The target is the addiction module toxin RelE from an unclassified Candidatus Peregrinibacteria bacterium, possibly just one domain of it. Its binding site spans helices, strands and loops, with a largely hydrophobic surface bordered by charged residues.

Target sequence: MYKIVITEHFKKQLKKLVKKDRFLKERVINTLNCFDKNQSIAIGRAIFKIRIQGLGKGKSGGYRLYIFLLEAEGILAPICIYSKNDIESISFDELADHFRLIKAELASLL

The binder is a nanobody (VHH) of 114 residues, which starts as: QVQLQESGGGLVQAGGSLRLSCAASGSISDFDAVGWYRQAPGKQREFVAISVGGATMYAGSVKGRFTISRDNAKNTVYLQMNSLEPEDTAVYYCNVFKRLRDYWGQGTQVTVSA

The two are predicted to dock like this:
């Protein structure tokens, strides 16, 4: 079981989406709590991409959640989340920008 | 703790190539992320490349020209820089993220002449 660490950067992203989907925070937390790296889509060994169900039927119009796994520390930290209704996909450049921001915040926790 | 030492910088003509090395004092298989940043005179330090668990990501300005890689046996991180332009002139820094801490090298100068 991983310790979930939520950065201020990710909280800001999530707050914007919760305005349109008030139960999204609950689904994100449940998804993180049930995370299984062996049944998830890996981008390398430390970054994973997860679908989160939207308000509609099934996962249509849902969300994409990227997470960072600090395996030695047993820490799971969400990087970013976006709605498929707003954005078709993010580039690796955009993912890197989000990652650098959460990495800096994680480093300051010590 | 982690100590980093960059090497491989120098003077090169536009269109040329250089390979930067970053020797680490610890096992690089234990690093959560490794990366390269650069700082030109009078400018802010900017992101170049990062490797997180084998996934590589690049700044748009260097994508397709630069490649980050690792050699775990040599505890060394590399930056292969091809098709260099004068705008790539900067001090290049190696960066490691390990156990919630950032570590930085001292930098190596890369100068690309027209």
């Amino acid at each position: 079981m991983y310790k979930i660490v939520i950065t201020e950067h990710f909280k800001k992203q999530l707050k914007k989406l919760v305005k349109k989907d008030r139960f999204l925070k609950e689904r994100v937390i449940n998804t993180l709590n049930c995370f299984d790296k062996n049944q998830s889509i890996a981008i390398g060994r430390a970054i994973f991409k997860i679908r989160i169900q939207g308000l509609g039927k099934g996962k249509s119009g849902g969300y994409r959640l990227y997470i960072f796994l600090l395996e030695a520390e047993g820490i799971l930290a969400p990087i970013c989340i976006y709605s498929k209704n707003d954005i078709e996909s993010i580039s690796f450049d955009e993912l890197a920008d989000h990652f650098r921001l959460i990495k800096a915040e994680l480093a300051s926790l010590l | 703790q982690v100590q980093l030492q960059e090497s491989g910088g120098g003077l090169v003509q536009a269109g040329g190539s250089l390979r930067l090395s970053c020797a680490a004092s610890g096992s690089i298989s234990d690093f959560d992320a490794v990366g390269w940043y650069r700082q030109a005179p009078g400018k802010q330090r900017e992101f170049v490349a990062i490797s997180v668990g084998g996934a590589t990501m690049y700044a748009g300005s260097v994508k397709g020209r630069f490649t980050i890689s690792r050699d775990n046996a040599k505890n060394t991180v590399y930056l292969q820089m091809n098709s260099l332009e004068p705008e790539d002139t900067a001090v290049y820094y190696c960066n490691v993220f390990k156990r919630l801490r950032d570590y930085w090298g001292q930098g190596t100068q890369v100068t690309v002449s027209a």

Numbering is sequential along each chain and follows no antibody scheme. All structures and binding outcomes here come from computation, and none has been measured.

At the start, the binder's CDR2 loop rests Ile50, Val52 and Met57 on hydrophobic target residues, while Gly53 forms a backbone hydrogen bond with target Arg45. In CDR3, Phe97 lies against target Phe68, Lys103 and Ala107. CDR1 and the framework also touch the target. Each step edits the parent sequence, meaning the best binder so far, and is compared with it.

Step 1. What does Met57Ile in CDR2 do?

Result: The edit is predicted to be harmful and is dropped. Methionine contacts target Phe92, Leu95 and Ala96, whereas isoleucine reaches only Phe92. A long, flexible side chain probably follows this helical surface better than a shorter, branched one.

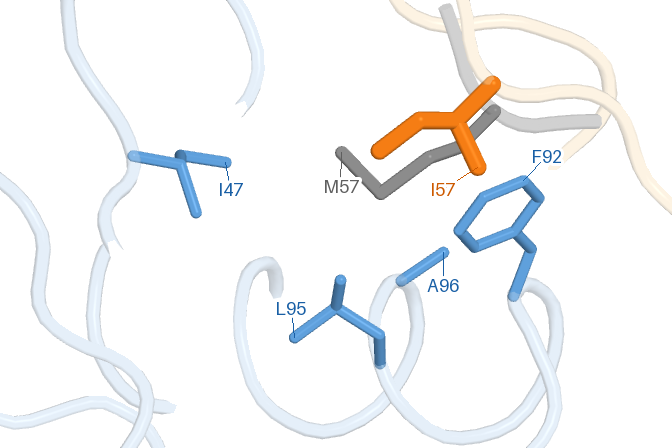
Met57Ile, with the old side chain in gray, the new one in orange, and target Ile47, Phe92, Leu95 and Ala96 in blue. Only one of the repeated predictions is pictured each time, with dashes for its possible hydrogen bonds; the discussion ignores those that don't recur across predictions.

Step 2. How does Ala55Gly in CDR2 fare?

Result: This variant is predicted to bind more tightly and becomes the parent sequence. Alanine sits against target Ile43, while glycine only grazes Ile43 and Gly44. Binder Met57 now reaches target Ile43, and binder Val52 reaches target Ala46, so removing the methyl group may let the loop settle. Binder Phe47 trades target Arg100 for Asp93, and binder Asp32 leaves target Leu70 and the like-charged Glu73.

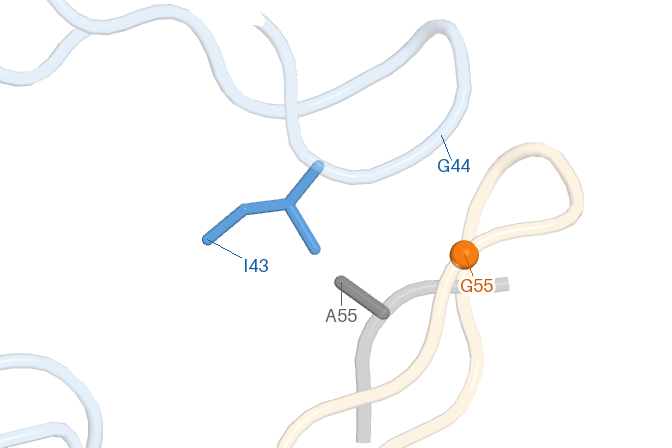
Ala55Gly beside target Ile43 and Gly44.

Step 3. What follows from Ala33Ser in CDR1?

Result: The edit is predicted to be harmless, with no clear gain, so alanine stays. Both residues touch target Phe99, and serine adds a hydrogen bond to target Lys103. Binder Asp32 also returns to target Leu70 and Glu73, where repulsion between the acids may offset the new bond.

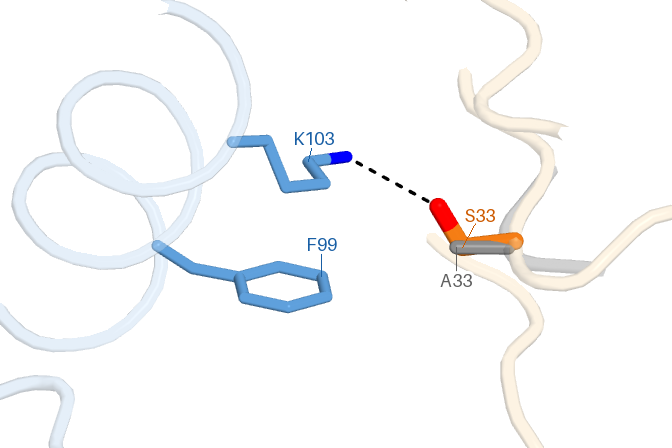
Ala33Ser with target Phe99 and Lys103.

Step 4. How does Phe97Gly in CDR3 affect binding?

Result: The variant is predicted to bind far more weakly and is discarded. In the parent sequence, the ring nestles among target Phe68, Leu70, Lys103 and Leu106. With glycine, the binder cannot be placed reliably, which suggests that the ring is a hydrophobic anchor.

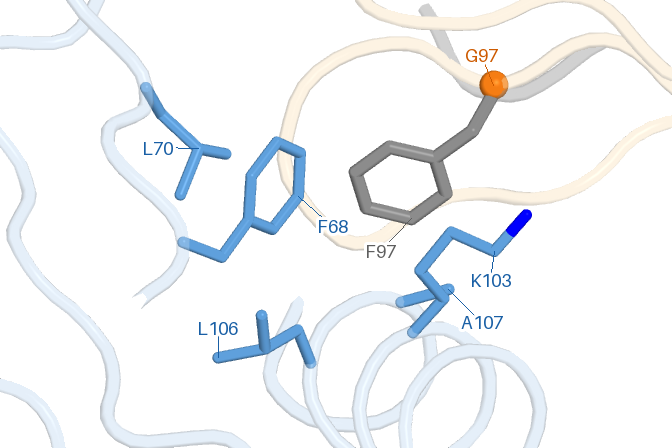
Phe97Gly overlaid on the parent's pose, with target Phe68, Leu70, Lys103, Leu106 and Ala107.

Step 5. What happens with Gly55Arg in CDR2?

Result: Arginine is predicted to be very harmful, so glycine remains. Glycine skims target Ile43 and Gly44, while the variant has no dependable binding arrangement. A long, positive side chain may be ill suited to a target loop that also carries Arg45.

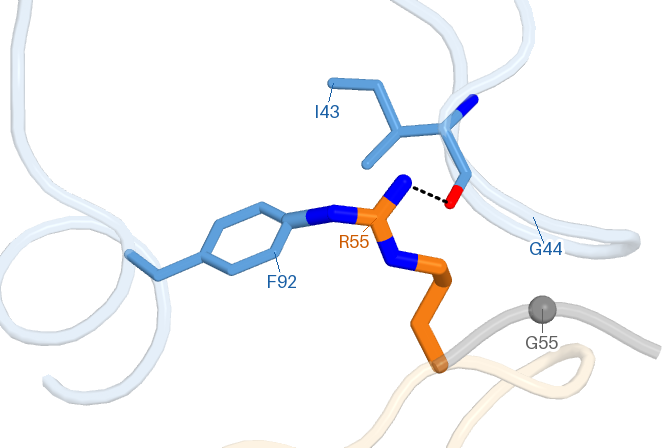
Gly55Arg near target Ile43, Gly44 and Phe92.

Step 6. What is the effect of Asp102Tyr in CDR3?

Result: This design is predicted to bind much more weakly and is set aside. Aspartate only brushes target Ala104 and Ala107 in the parent sequence, yet tyrosine leaves the binder's position uncertain. In the starting design, the aspartate forms a salt bridge with target Lys103, so lost charge may matter as well as added bulk.

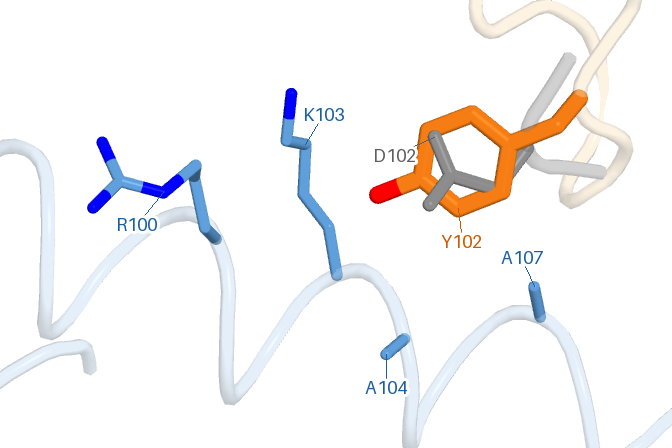
Asp102Tyr with target Arg100, Lys103, Ala104 and Ala107.

Step 7. How does Arg99Val in CDR3 turn out?

Result: The edit is predicted to be strongly harmful and is not kept. Arginine lightly touches target Glu73 and Leu110, and no trustworthy complex emerges with valine. The arginine's salt bridge to Glu73 in the starting design hints that positive charge is useful here.

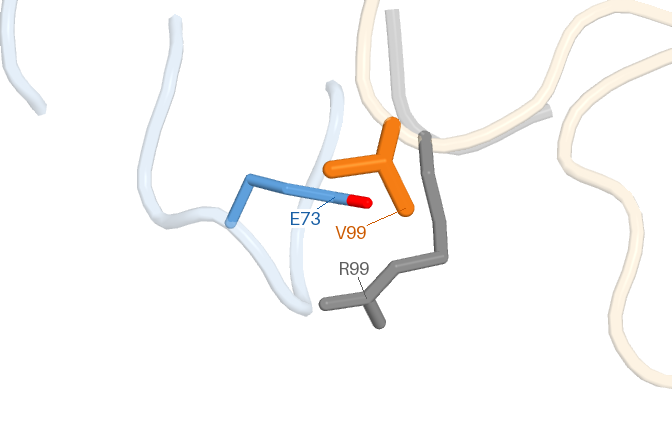
Arg99Val beside target Glu73.

Step 8. What comes of Met57Leu in CDR2?

Result: With leucine, the nanobody is predicted to bind more weakly, so methionine stays. Leucine retains target Ile43 and Phe92 but loses target Leu95, and binder Asp32 again approaches target Leu70 and Glu73. Both branched replacements miss Leu95, which suggests that methionine's reach matters.

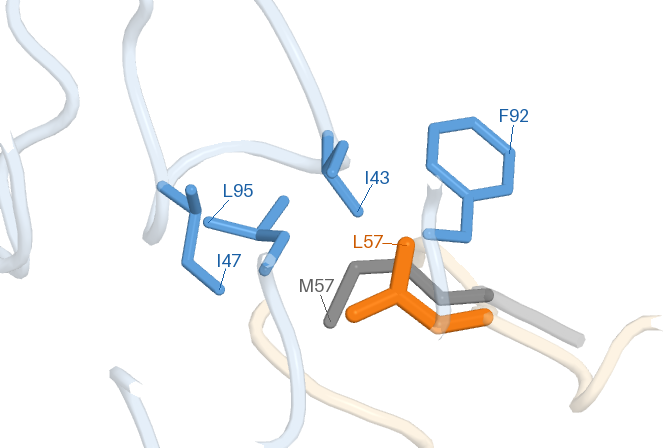
Met57Leu among target Ile43, Ile47, Phe92 and Leu95.

Step 9. What does Arg101Ile in CDR3 do?

Result: It is predicted to be harmful, and arginine is retained. Either side chain makes only glancing contact with target Ala107 and Leu110, so the contacts do not explain the difference.

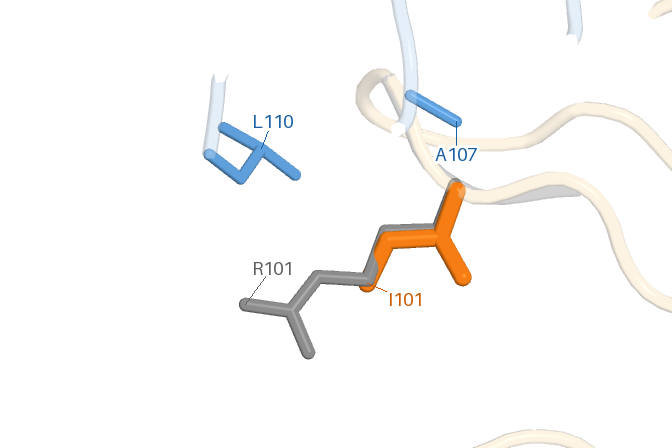
Arg101Ile next to target Ala107 and Leu110.

Step 10. How does Asn95Thr in CDR3 fare?

Result: The variant is predicted to bind far more weakly and is dropped. Asparagine forms a hydrogen bond with target Lys103, while threonine makes no lasting target contact. Binder Asp32 also moves near target Leu70 and Glu73. Although polar, threonine is probably too short to stand in for the amide.

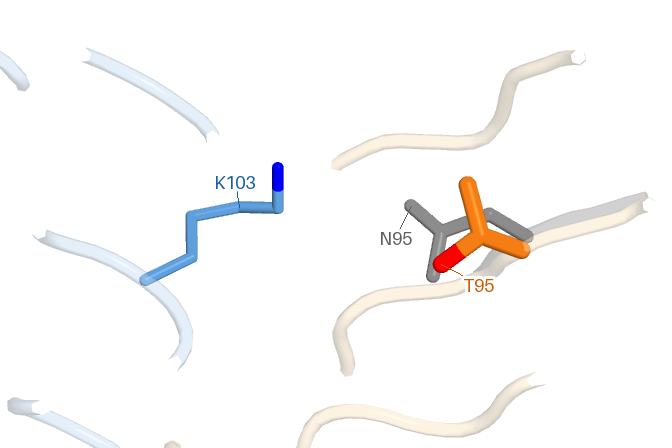
Asn95Thr with target Lys103.

Step 11. What follows from Val52Leu in CDR2?

Result: Leucine is predicted to be very harmful, so valine remains. Valine rests on target Ala46, and leucine adds target Ile47, Phe68 and Phe99. These extra contacts do not account for the loss, though the larger side chain may crowd a closely fitted loop.

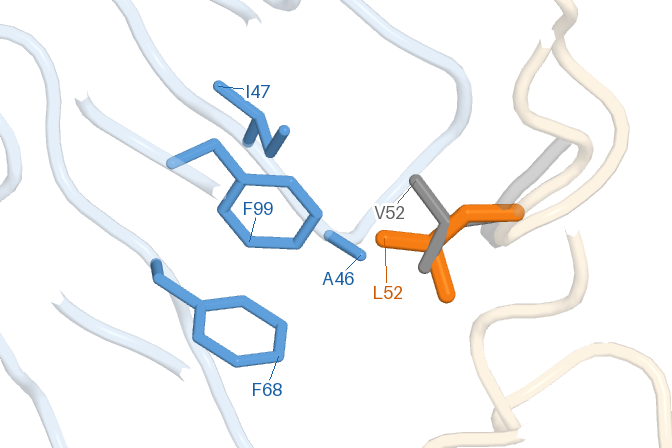
Val52Leu among target Ala46, Ile47, Phe68 and Phe99.

Step 12. What happens with Asn95Leu in CDR3?

Result: This edit is predicted to be highly harmful and is rejected. Leucine is close to asparagine in size, but its side chain cannot accept a hydrogen bond from target Lys103, and the binder finds no reliable placement. Together with threonine, it points to a need for both polarity and reach.

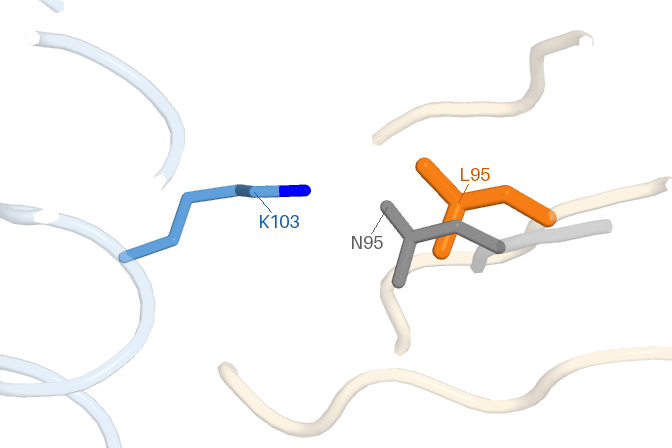
Asn95Leu beside target Lys103.

Step 13. How does Phe97Ile in CDR3 affect binding?

Result: The design is predicted to bind much more weakly, so phenylalanine stays. The ring spans target Phe68, Leu70, Lys103 and Leu106, whereas the isoleucine complex is too uncertain to interpret. Hydrophobicity alone seems insufficient, and the ring's size and flat shape probably count.

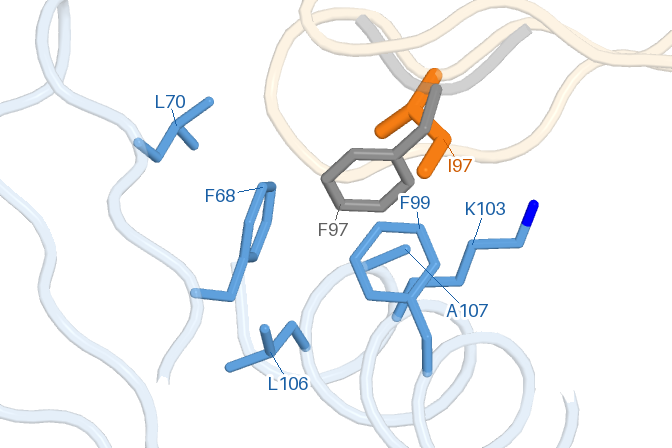
Phe97Ile with target Phe68, Leu70, Phe99, Lys103, Leu106 and Ala107.

Step 14. What is the effect of Gly55Tyr in CDR2?

Result: Tyrosine is predicted to be harmful and is not adopted. It lies against target Ile43 and Leu95, where glycine merely skims the target loop. However, binder Met57 loses target Ile43, binder Val52 swaps target Ala46 for Phe68, and binder Tyr37 loses target Arg100. Binder Asp32 also nears target Leu70 and Glu73. Bulk here appears to gain contacts at the expense of others.

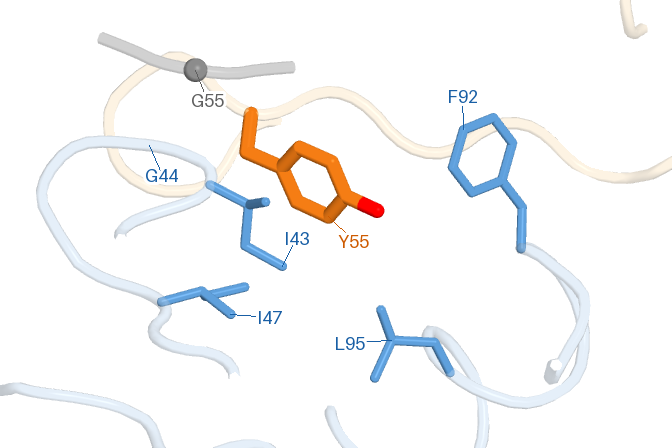
Gly55Tyr near target Ile43, Gly44, Ile47, Phe92 and Leu95.

Step 15. How does Gly53Ala in CDR2 turn out?

Result: The variant is predicted to bind more weakly, so glycine is kept. The backbone hydrogen bond with target Arg45 survives, while binder Asp32 shifts toward target Leu70 and Glu73. Local contacts offer no explanation, but glycine may allow a backbone shape that is less comfortable for alanine.

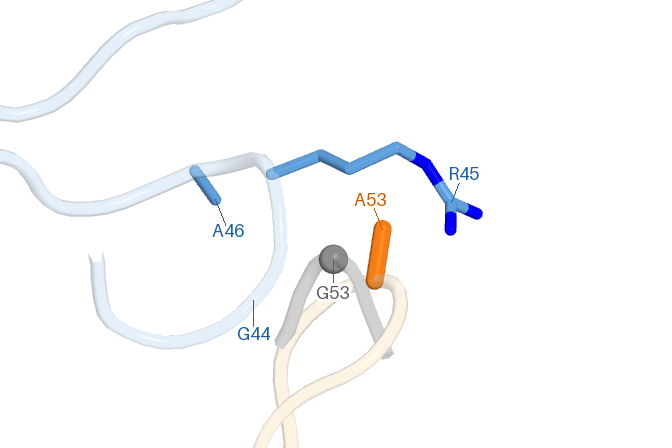
Gly53Ala alongside target Gly44, Arg45 and Ala46.

Step 16. What comes of Phe31Asp in CDR1?

Result: The edit is predicted to be helpful and joins Ala55Gly in the parent sequence. Phenylalanine leans on target Glu71, while aspartate has no persistent target contact, so the contacts leave the gain unexplained. Possibly a water-friendly residue suits this position better than a hydrophobic ring beside a charged group.

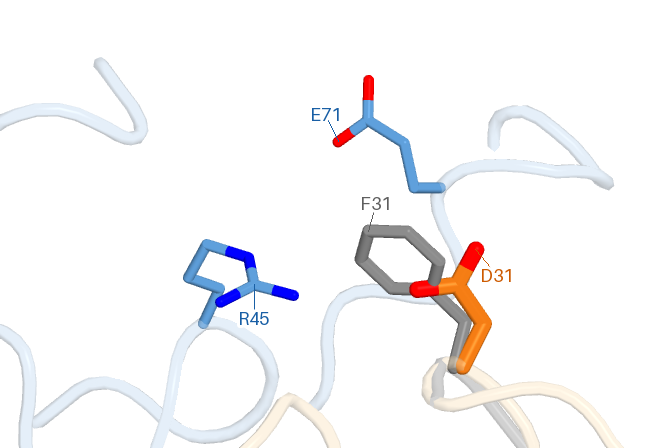
Phe31Asp with target Arg45 and Glu71.

Step 17. What does Ala33Gly in CDR1 do?

Result: With glycine, the nanobody is predicted to bind more weakly, and alanine remains. Alanine touches target Phe99, but glycine holds no stable contact. Since serine preserves that contact and is tolerated, a small side chain seems useful here.

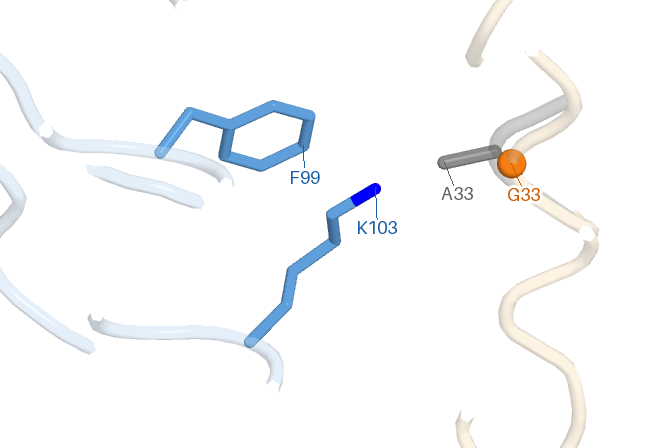
Ala33Gly beside target Phe99 and Lys103.

The best design overall carries Phe31Asp + Ala55Gly. It is predicted to bind far more tightly than the starting nanobody, and its interface is modelled with confidence.

Final sequence: QVQLQESGGGLVQAGGSLRLSCAASGSISDDDAVGWYRQAPGKQREFVAISVGGGTMYAGSVKGRFTISRDNAKNTVYLQMNSLEPEDTAVYYCNVFKRLRDYWGQGTQVTVSA

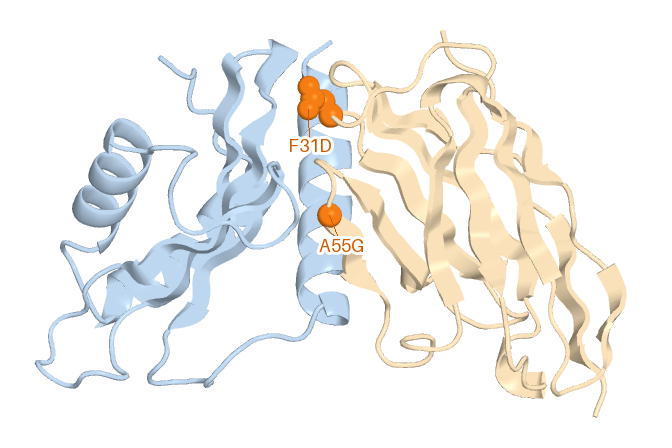
The whole final complex, with the target in pale blue, the binder in pale orange and the Phe31Asp + Ala55Gly positions as orange spheres.

The predictions favor a binder that covers this target's hydrophobic surface with closely fitted side chains. That means an aromatic ring at binder position 97 against target Phe68, Leu70 and Lys103, and a flexible methionine at 57 across target Ile43, Phe92, Leu95 and Ala96. Binder Ile50 and an alanine or serine at 33 cover target Phe99. Binder Leu100 extends the interface to target Ile75 and Leu110, while framework Tyr37 and Phe47 rest on the helix bearing target Ala96 and Arg100.

On the polar side, the predictions favor binder Asn95 bonded to target Lys103, with backbone hydrogen bonds from binder Gly53 to target Arg45 and from binder Gly60 to target Asp93. They also favor keeping the binder's charged Arg99, Arg101 and Asp102 despite their modest contacts, and prefer aspartate to phenylalanine at 31.

The binder edits they disfavor are enlarging Val52, Gly53 or Gly55, placing a branched side chain at 57, removing the side chain at 33, and giving up the amide at 95 or the ring at 97. Additional contacts alone are no assurance of tighter predicted binding.